Q: A loop phenylalanine sits between a helix and a patch of sheet on the target, a glutaredoxin domain-containing protein from Chloroflexota. What does a nanobody need to bind there?

The target: MITVFTHPECEYSKMLIDDLEESGENFQNIDLLVDPEFWNSVENVCKGNRMTPLTVYEDGSHQVGYNGVASKF

The starting nanobody: EVQLVESGGGLVQPGGSLTLSCAASGFTLTNTFLAWYRQAPGKKRELVAGILYVPFFSYADSVKGRFTISRDNAKNSVYLQMNSLRAEDTAVYYCAAIRYDKRSGDRKFYWGQGTLVTVSS

A model of the two together, with the target as the first chain:
Amino acid sequence: MITVFTHPECEYSKMLIDDLEESGENFQNIDLLVDPEFWNSVENVCKGNRMTPLTVYEDGSHQVGYNGVASKF
Amino acid sequence: EVQLVESGGGLVQPGGSLTLSCAASGFTLTNTFLAWYRQAPGKKRELVAGILYVPFFSYADSVKGRFTISRDNAKNSVYLQMNSLRAEDTAVYYCAAIRYDKRSGDRKFYWGQGTLVTVSS
């Protein structure tokens, strides 16, 4: 199952969620406004930056951004 | 039916150590966000530590460097190693599994019954 870290103020997070739903992917969405303590997870792979979206694949690999772009907080 | 059962709580002196365990039944914890929460008397339940995979974890500031969350997917279990315990760590500790809604990110919690940790001289 894919895990995405998102923020409601991030348009790229919304676009990623829309794409994942349209493709029928099995995923979960961690909303960082709801769970701000999990910014630490994002910071751990973004050199301390708070960036969304962050995608974590089933094999544990990750990707920052949507089509090469991300929001920074 | 999903069940989480905590164990390992007890009375310990300041500076001591405890290991909490949480065993899941009724589902596999793989790819599930797992967490430990605690609730002291008269206070709200608060996050202690959470984990998906290394490096995707988080700790409350008050426990950083002292507590370590880990998971063993083969045993369908999550653990909390607590070192350098202080009186302020006294609380009921709850294991949680968290499912997030695809669209909204709304949380659905699966809670254990809790295990009491008392840190007192």

A: Mutations offer clues, though every structure and shift in binding here is computed, not measured. Numbering runs sequentially along each chain, without an antibody scheme. Mutations are always in the nanobody, and each variant is compared with the parent sequence, the best design so far.

Q: What does S58N do in CDR2?

A: S58 rests against that phenylalanine, target F38, and hydrogen-bonds to N40 and the E37 backbone. The mutation is predicted to impair binding. No reliable pose emerges, so crowding by the larger asparagine is only a guess.

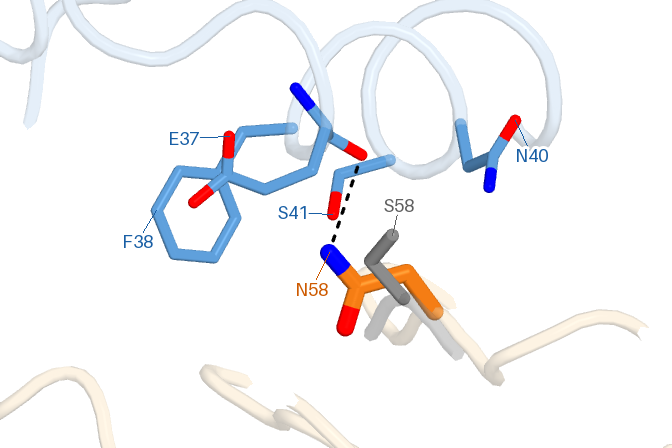
S58N, with the old side chain gray, the new one orange, and target E37, F38, N40 and S41 blue. Dashes in these pictures mark polar contacts in a single prediction; the description keeps to bonds found in a majority of the models.

Q: And R103G in CDR3?

A: R103 forms salt bridges with target D18 and E21, and its backbone bonds to N29. Predicted binding stays about the same, so the parent sequence stands. The pose is uncertain, but those bridges appear dispensable.

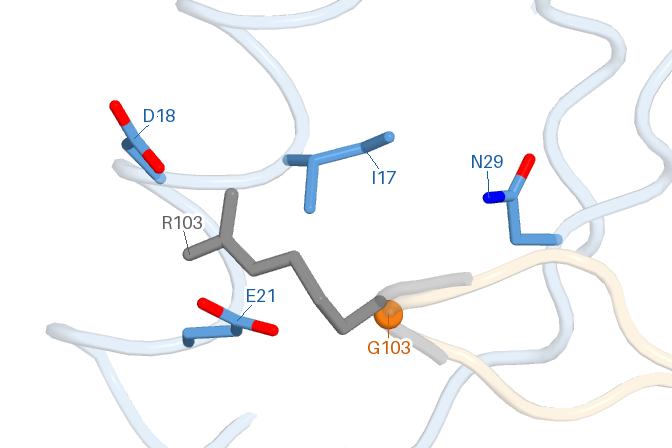
R103G beside target D18, E21 and N29.

Q: What about Y53L, P55H and D101Q together?

A: Y53 lies against target V56 and G60, P55 touches V45 and bonds through its backbone to N44, and D101 grazes N29. The combination is predicted to impair binding. With no dependable structure and three changes at once, none can be singled out.

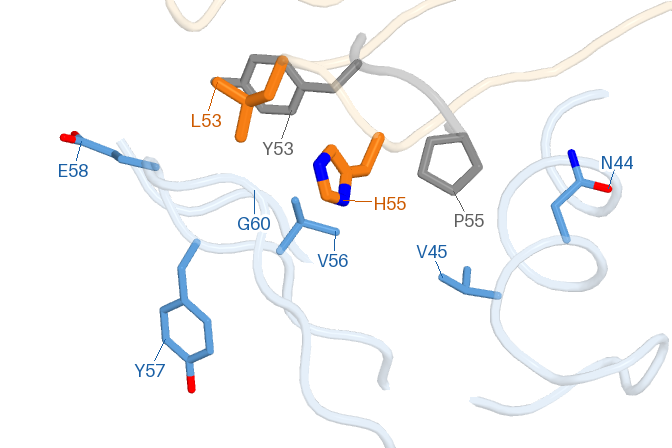
Y53L and P55H near target N44, V45, V56 and G60.

Q: How does K102Q fare?

A: K102 leans on target F27, with a backbone hydrogen bond to N29. Binding is predicted to be essentially unchanged, and lysine stays. Glutamine preserves both contacts and bonds to the F27 backbone, while binder F57 gains a bond to target N44, without evident benefit.

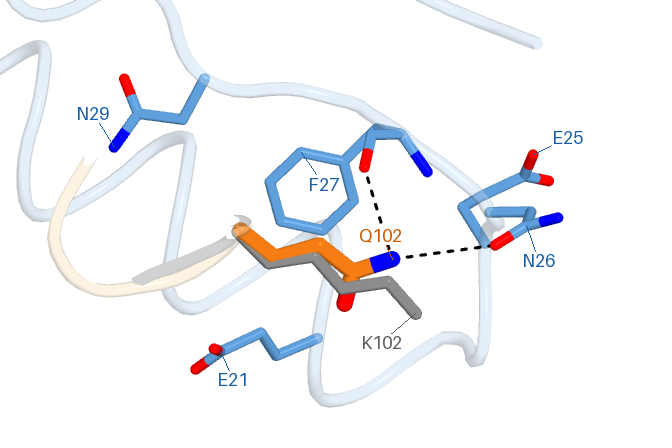
K102Q with target E21, F27 and N29.

Q: Does F109Y matter?

A: F109, in CDR3, has no consistent contact with the target. The mutation is predicted to impair binding. The variant cannot be placed reliably, and the contacts offer no explanation.

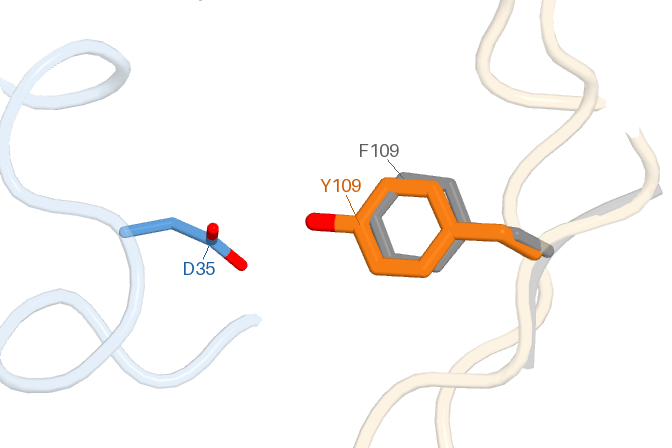
F109Y with target D35.

Q: What happens with K102L?

A: This replaces the same lysine beside target F27 and N29. Leucine is predicted to impair binding. Its pose is unresolved, but a purely hydrophobic side chain may suit these largely polar surroundings poorly.

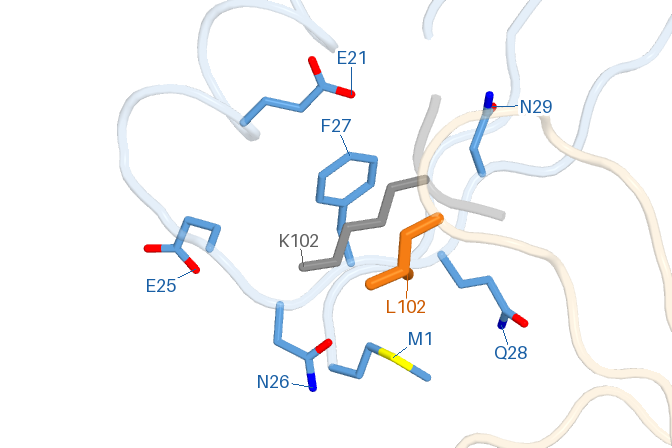
K102L among target E21, F27, Q28 and N29.

Q: And K102S?

A: Again the lysine's contacts are target F27 and N29. Little change in binding is predicted, and the parent sequence remains. Serine keeps both contacts, though binder S58 loses its bond to target N40. Position 102 seems to need neither length nor charge.

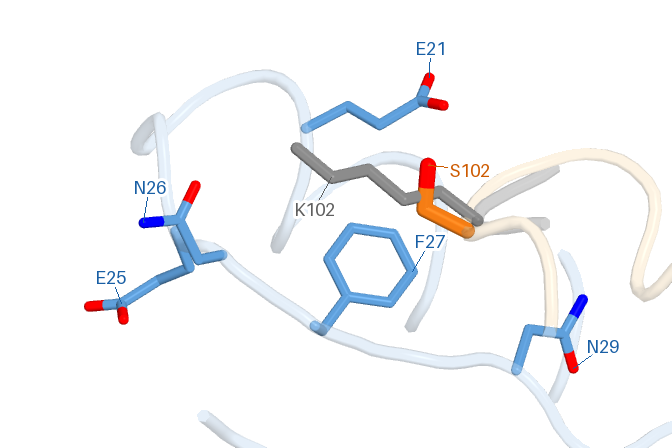
K102S beside target F27 and N29.

Q: What comes of combining F57T, R103Y and S104H?

A: F57 bonds through its backbone to target S41, R103 pairs with D18 and E21, and S104 only brushes N29 and D31. This variant is predicted to improve binding greatly and becomes the parent sequence.

T57 pairs backbone to backbone with target S41 and hydrogen-bonds to N44 on the helix. H104 rests on target P8 and D31 and bonds to D31, whereas Y103 hardly reaches N29. Binder S58 trades its bonds to target E37 and N40 for bonds to S41, and binder D101 gains a backbone pairing with N29. Better hydrogen bonding from both loops may explain the gain, but this variant isolates no single mutation.

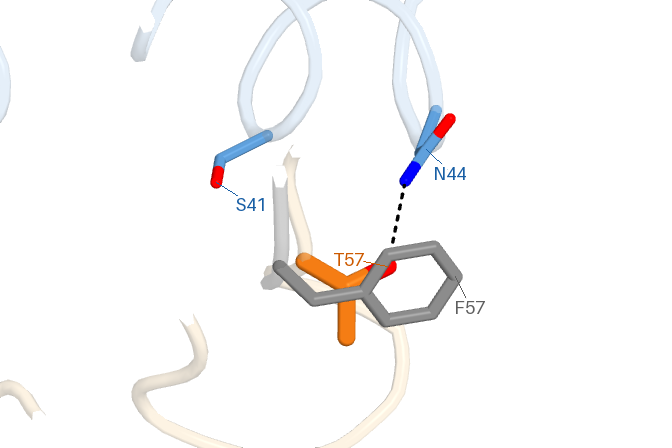
F57T with target S41 and N44.

Q: What does S58N do in this background?

A: S58 now nestles against target F38 and N40 and bonds to S41. Here the mutation is predicted to impair binding severely. Asparagine keeps the packing but loses the S41 bonds, and binder L47 comes off target F38. Serine's small hydroxyl probably fits this spot better.

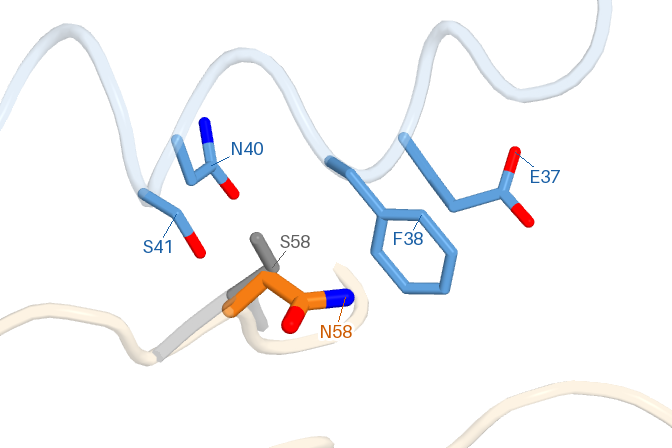
S58N with target F38, N40 and S41.

Q: What about H104K?

A: H104 touches target P8 and bonds to D31. Predicted binding holds roughly level, so histidine is retained. Lysine only skims target N29 and D31, while binder Y103 settles against E21. A positive charge near D31 might offset the lost contacts.

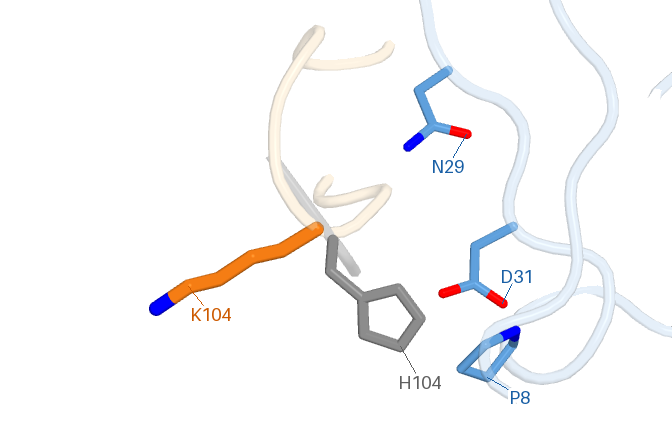
H104K near target P8, N29 and D31.

Q: And the reversion H104S?

A: It removes the same histidine from target P8 and D31, and is predicted to impair binding. Serine scarcely reaches D31, and among other shifts, binder D101 loses its backbone pairing with target N29. Histidine therefore seems to contribute to the earlier gain, perhaps through a reach that lysine shares and serine lacks.

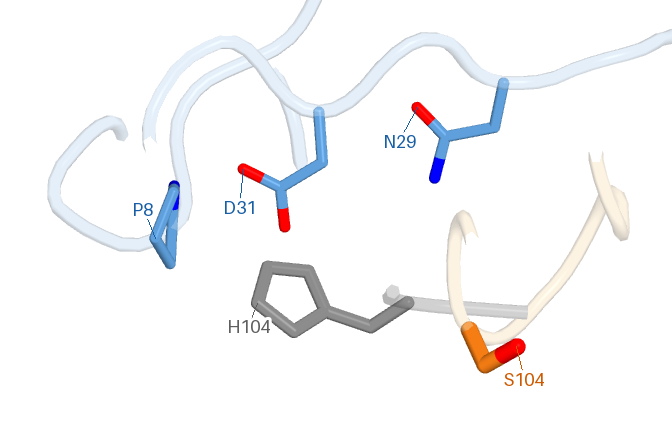
H104S near target P8, N29 and D31.

Q: How does F56L turn out?

A: F56, in CDR2, sits among target S41, V45, L54, V56 and H62. Leucine is predicted to impair binding sharply. There is no trustworthy pose, but the aromatic ring likely fills this mostly hydrophobic pocket between helix and sheet more completely.

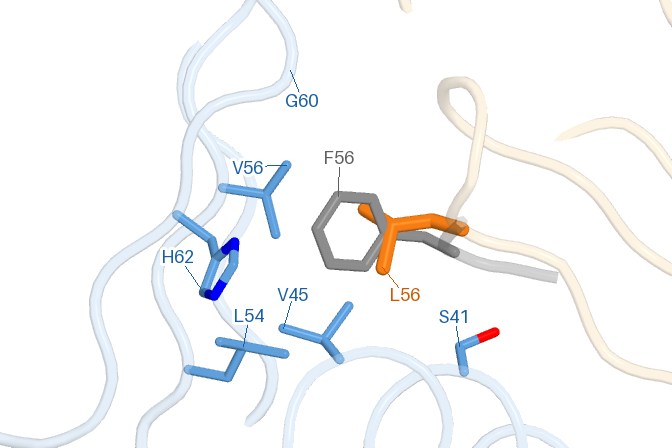
F56L among target V45, L54, V56 and H62.

Q: What does Y53R do nearby?

A: Y53 now touches only target V56. Arginine is predicted to improve binding substantially and joins the parent sequence. It bonds to the target's E58 backbone and lies against G60, while binder N31 gains contact with M1, and binder F33 and L52 with F5. A long, positive hydrogen-bond donor plausibly suits this acidic loop, although no salt bridge appears.

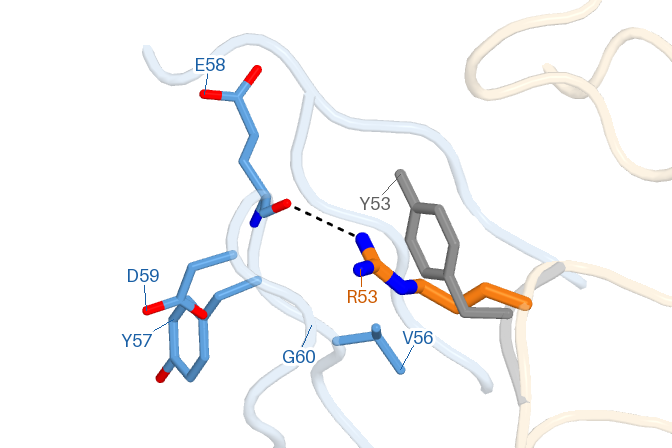
Y53R beside target V56, E58, D59 and G60.

Q: And T57E?

A: T57 bonds to target S41 and N44 through its backbone, and to N44 through its hydroxyl. The change is predicted to impair binding. Glutamate keeps the backbone bonds but loses the side-chain one, a likely cause, and binder F33 also slips off target F5.

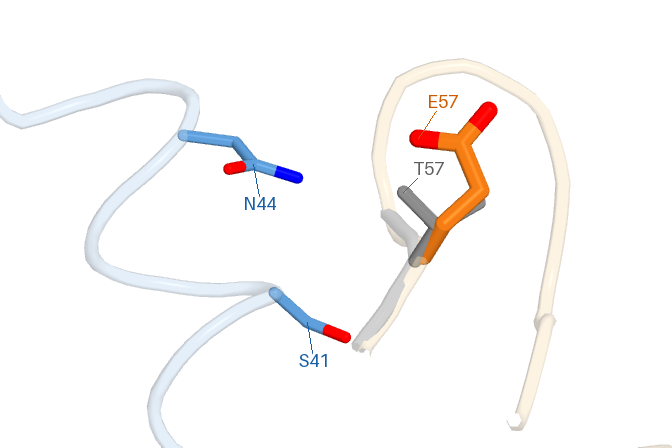
T57E with target S41 and N44.

Q: What about F33L, Y59E and Y100K together?

A: F33, in CDR1, covers target F5, I30 and F38. The Y59 backbone bonds to target N40, and Y100 lies on N29 and I30 while bonding to D35. Together the mutations are predicted to impair binding heavily. No clear pose results; losing three aromatic rings may cost packing, but their shares are unknown.

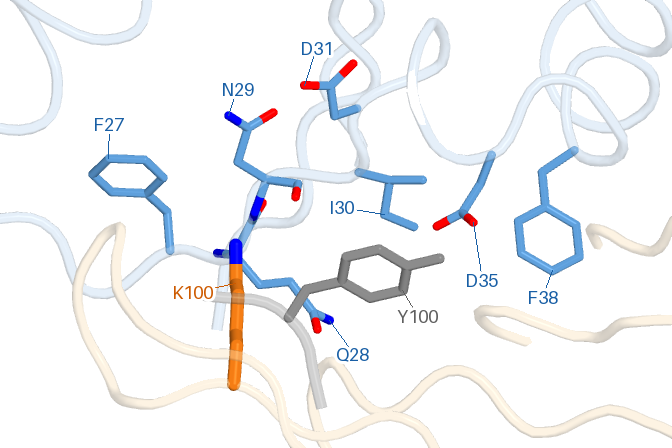
Y100K, laid onto the parent sequence's pose, near target N29, I30 and D35.

Q: What is the effect of D101S?

A: D101 pairs backbone to backbone with target N29. Serine is predicted to improve binding and is carried forward. The pairing is unchanged, so contacts do not explain the gain. Removing a negative charge near an acidic target may help.

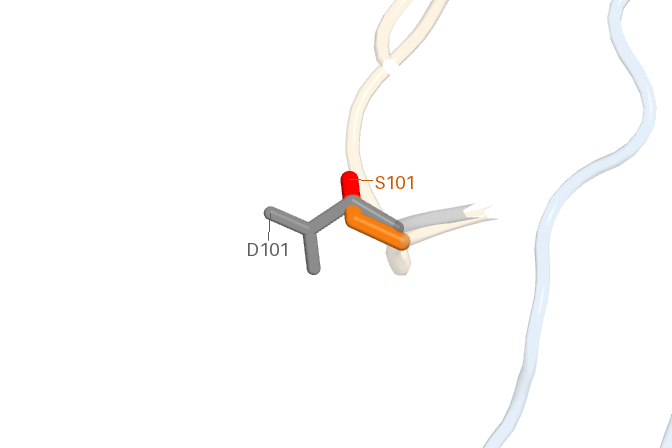
D101S, with no target residue close enough to draw.

Q: And F56I, S58E and Y103R together?

A: F56 fills its pocket, S58 bonds to target F38 and S41, and Y103 grazes E21 and N29. This set is predicted to impair binding greatly. R103 makes a salt bridge with target E21, and binder E58 bonds to N40 and S41, but I56 loses S41, L54 and H62 while picking up F5. Binder P55 and T57 each lose a backbone bond to the helix, and K102 loses a bridge to E21. A disturbed CDR2 probably outweighs the new contacts, though no one mutation can be blamed.

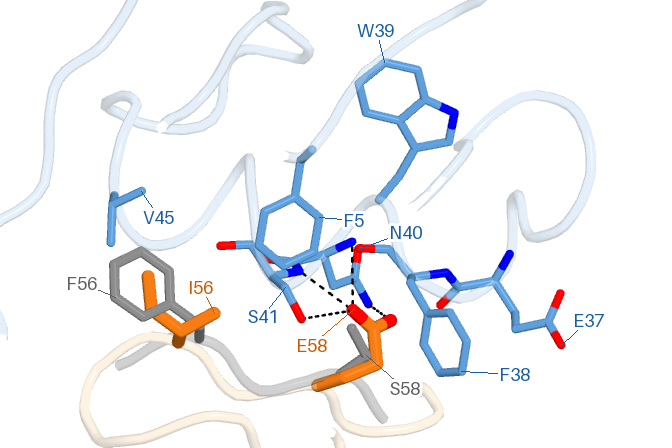
S58E and F56I among target F5, F38, N40, S41 and V45.

Q: Which design comes out best overall?

A: The one carrying Y53R, F57T, D101S, R103Y and S104H, which is predicted to bind far better than the start.

Its sequence: EVQLVESGGGLVQPGGSLTLSCAASGFTLTNTFLAWYRQAPGKKRELVAGILRVPFTSYADSVKGRFTISRDNAKNSVYLQMNSLRAEDTAVYYCAAIRYSKYHGDRKFYWGQGTLVTVSS

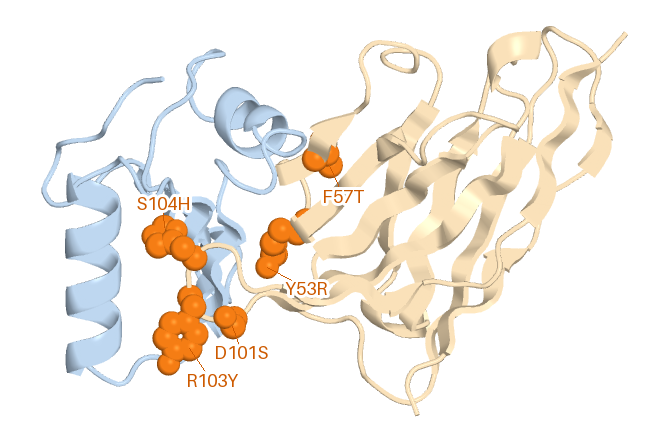
The final complex, with the target pale blue, the nanobody pale orange and the mutated side chains as orange spheres.

Q: So what does this target want from a binder?

A: The predictions favor a closely fitted CDR2: aromatic F56 in the pocket lined by target V45, L54 and V56, small hydroxyl side chains at 57 and 58 against the helix, and arginine at 53 by the acidic loop. Binder F33 and Y100 cover the surface around target I30 and look worth keeping, though they change only as part of a group.

In CDR3, the predictions favor serine over aspartate at 101, a polar residue at 102, and histidine or lysine at 104 near target D31. They disfavor aliphatic replacements at 56, glutamate at 57, larger side chains at 58, leucine at 102 and tyrosine at 109, and give little reason to pursue salt bridges from 103.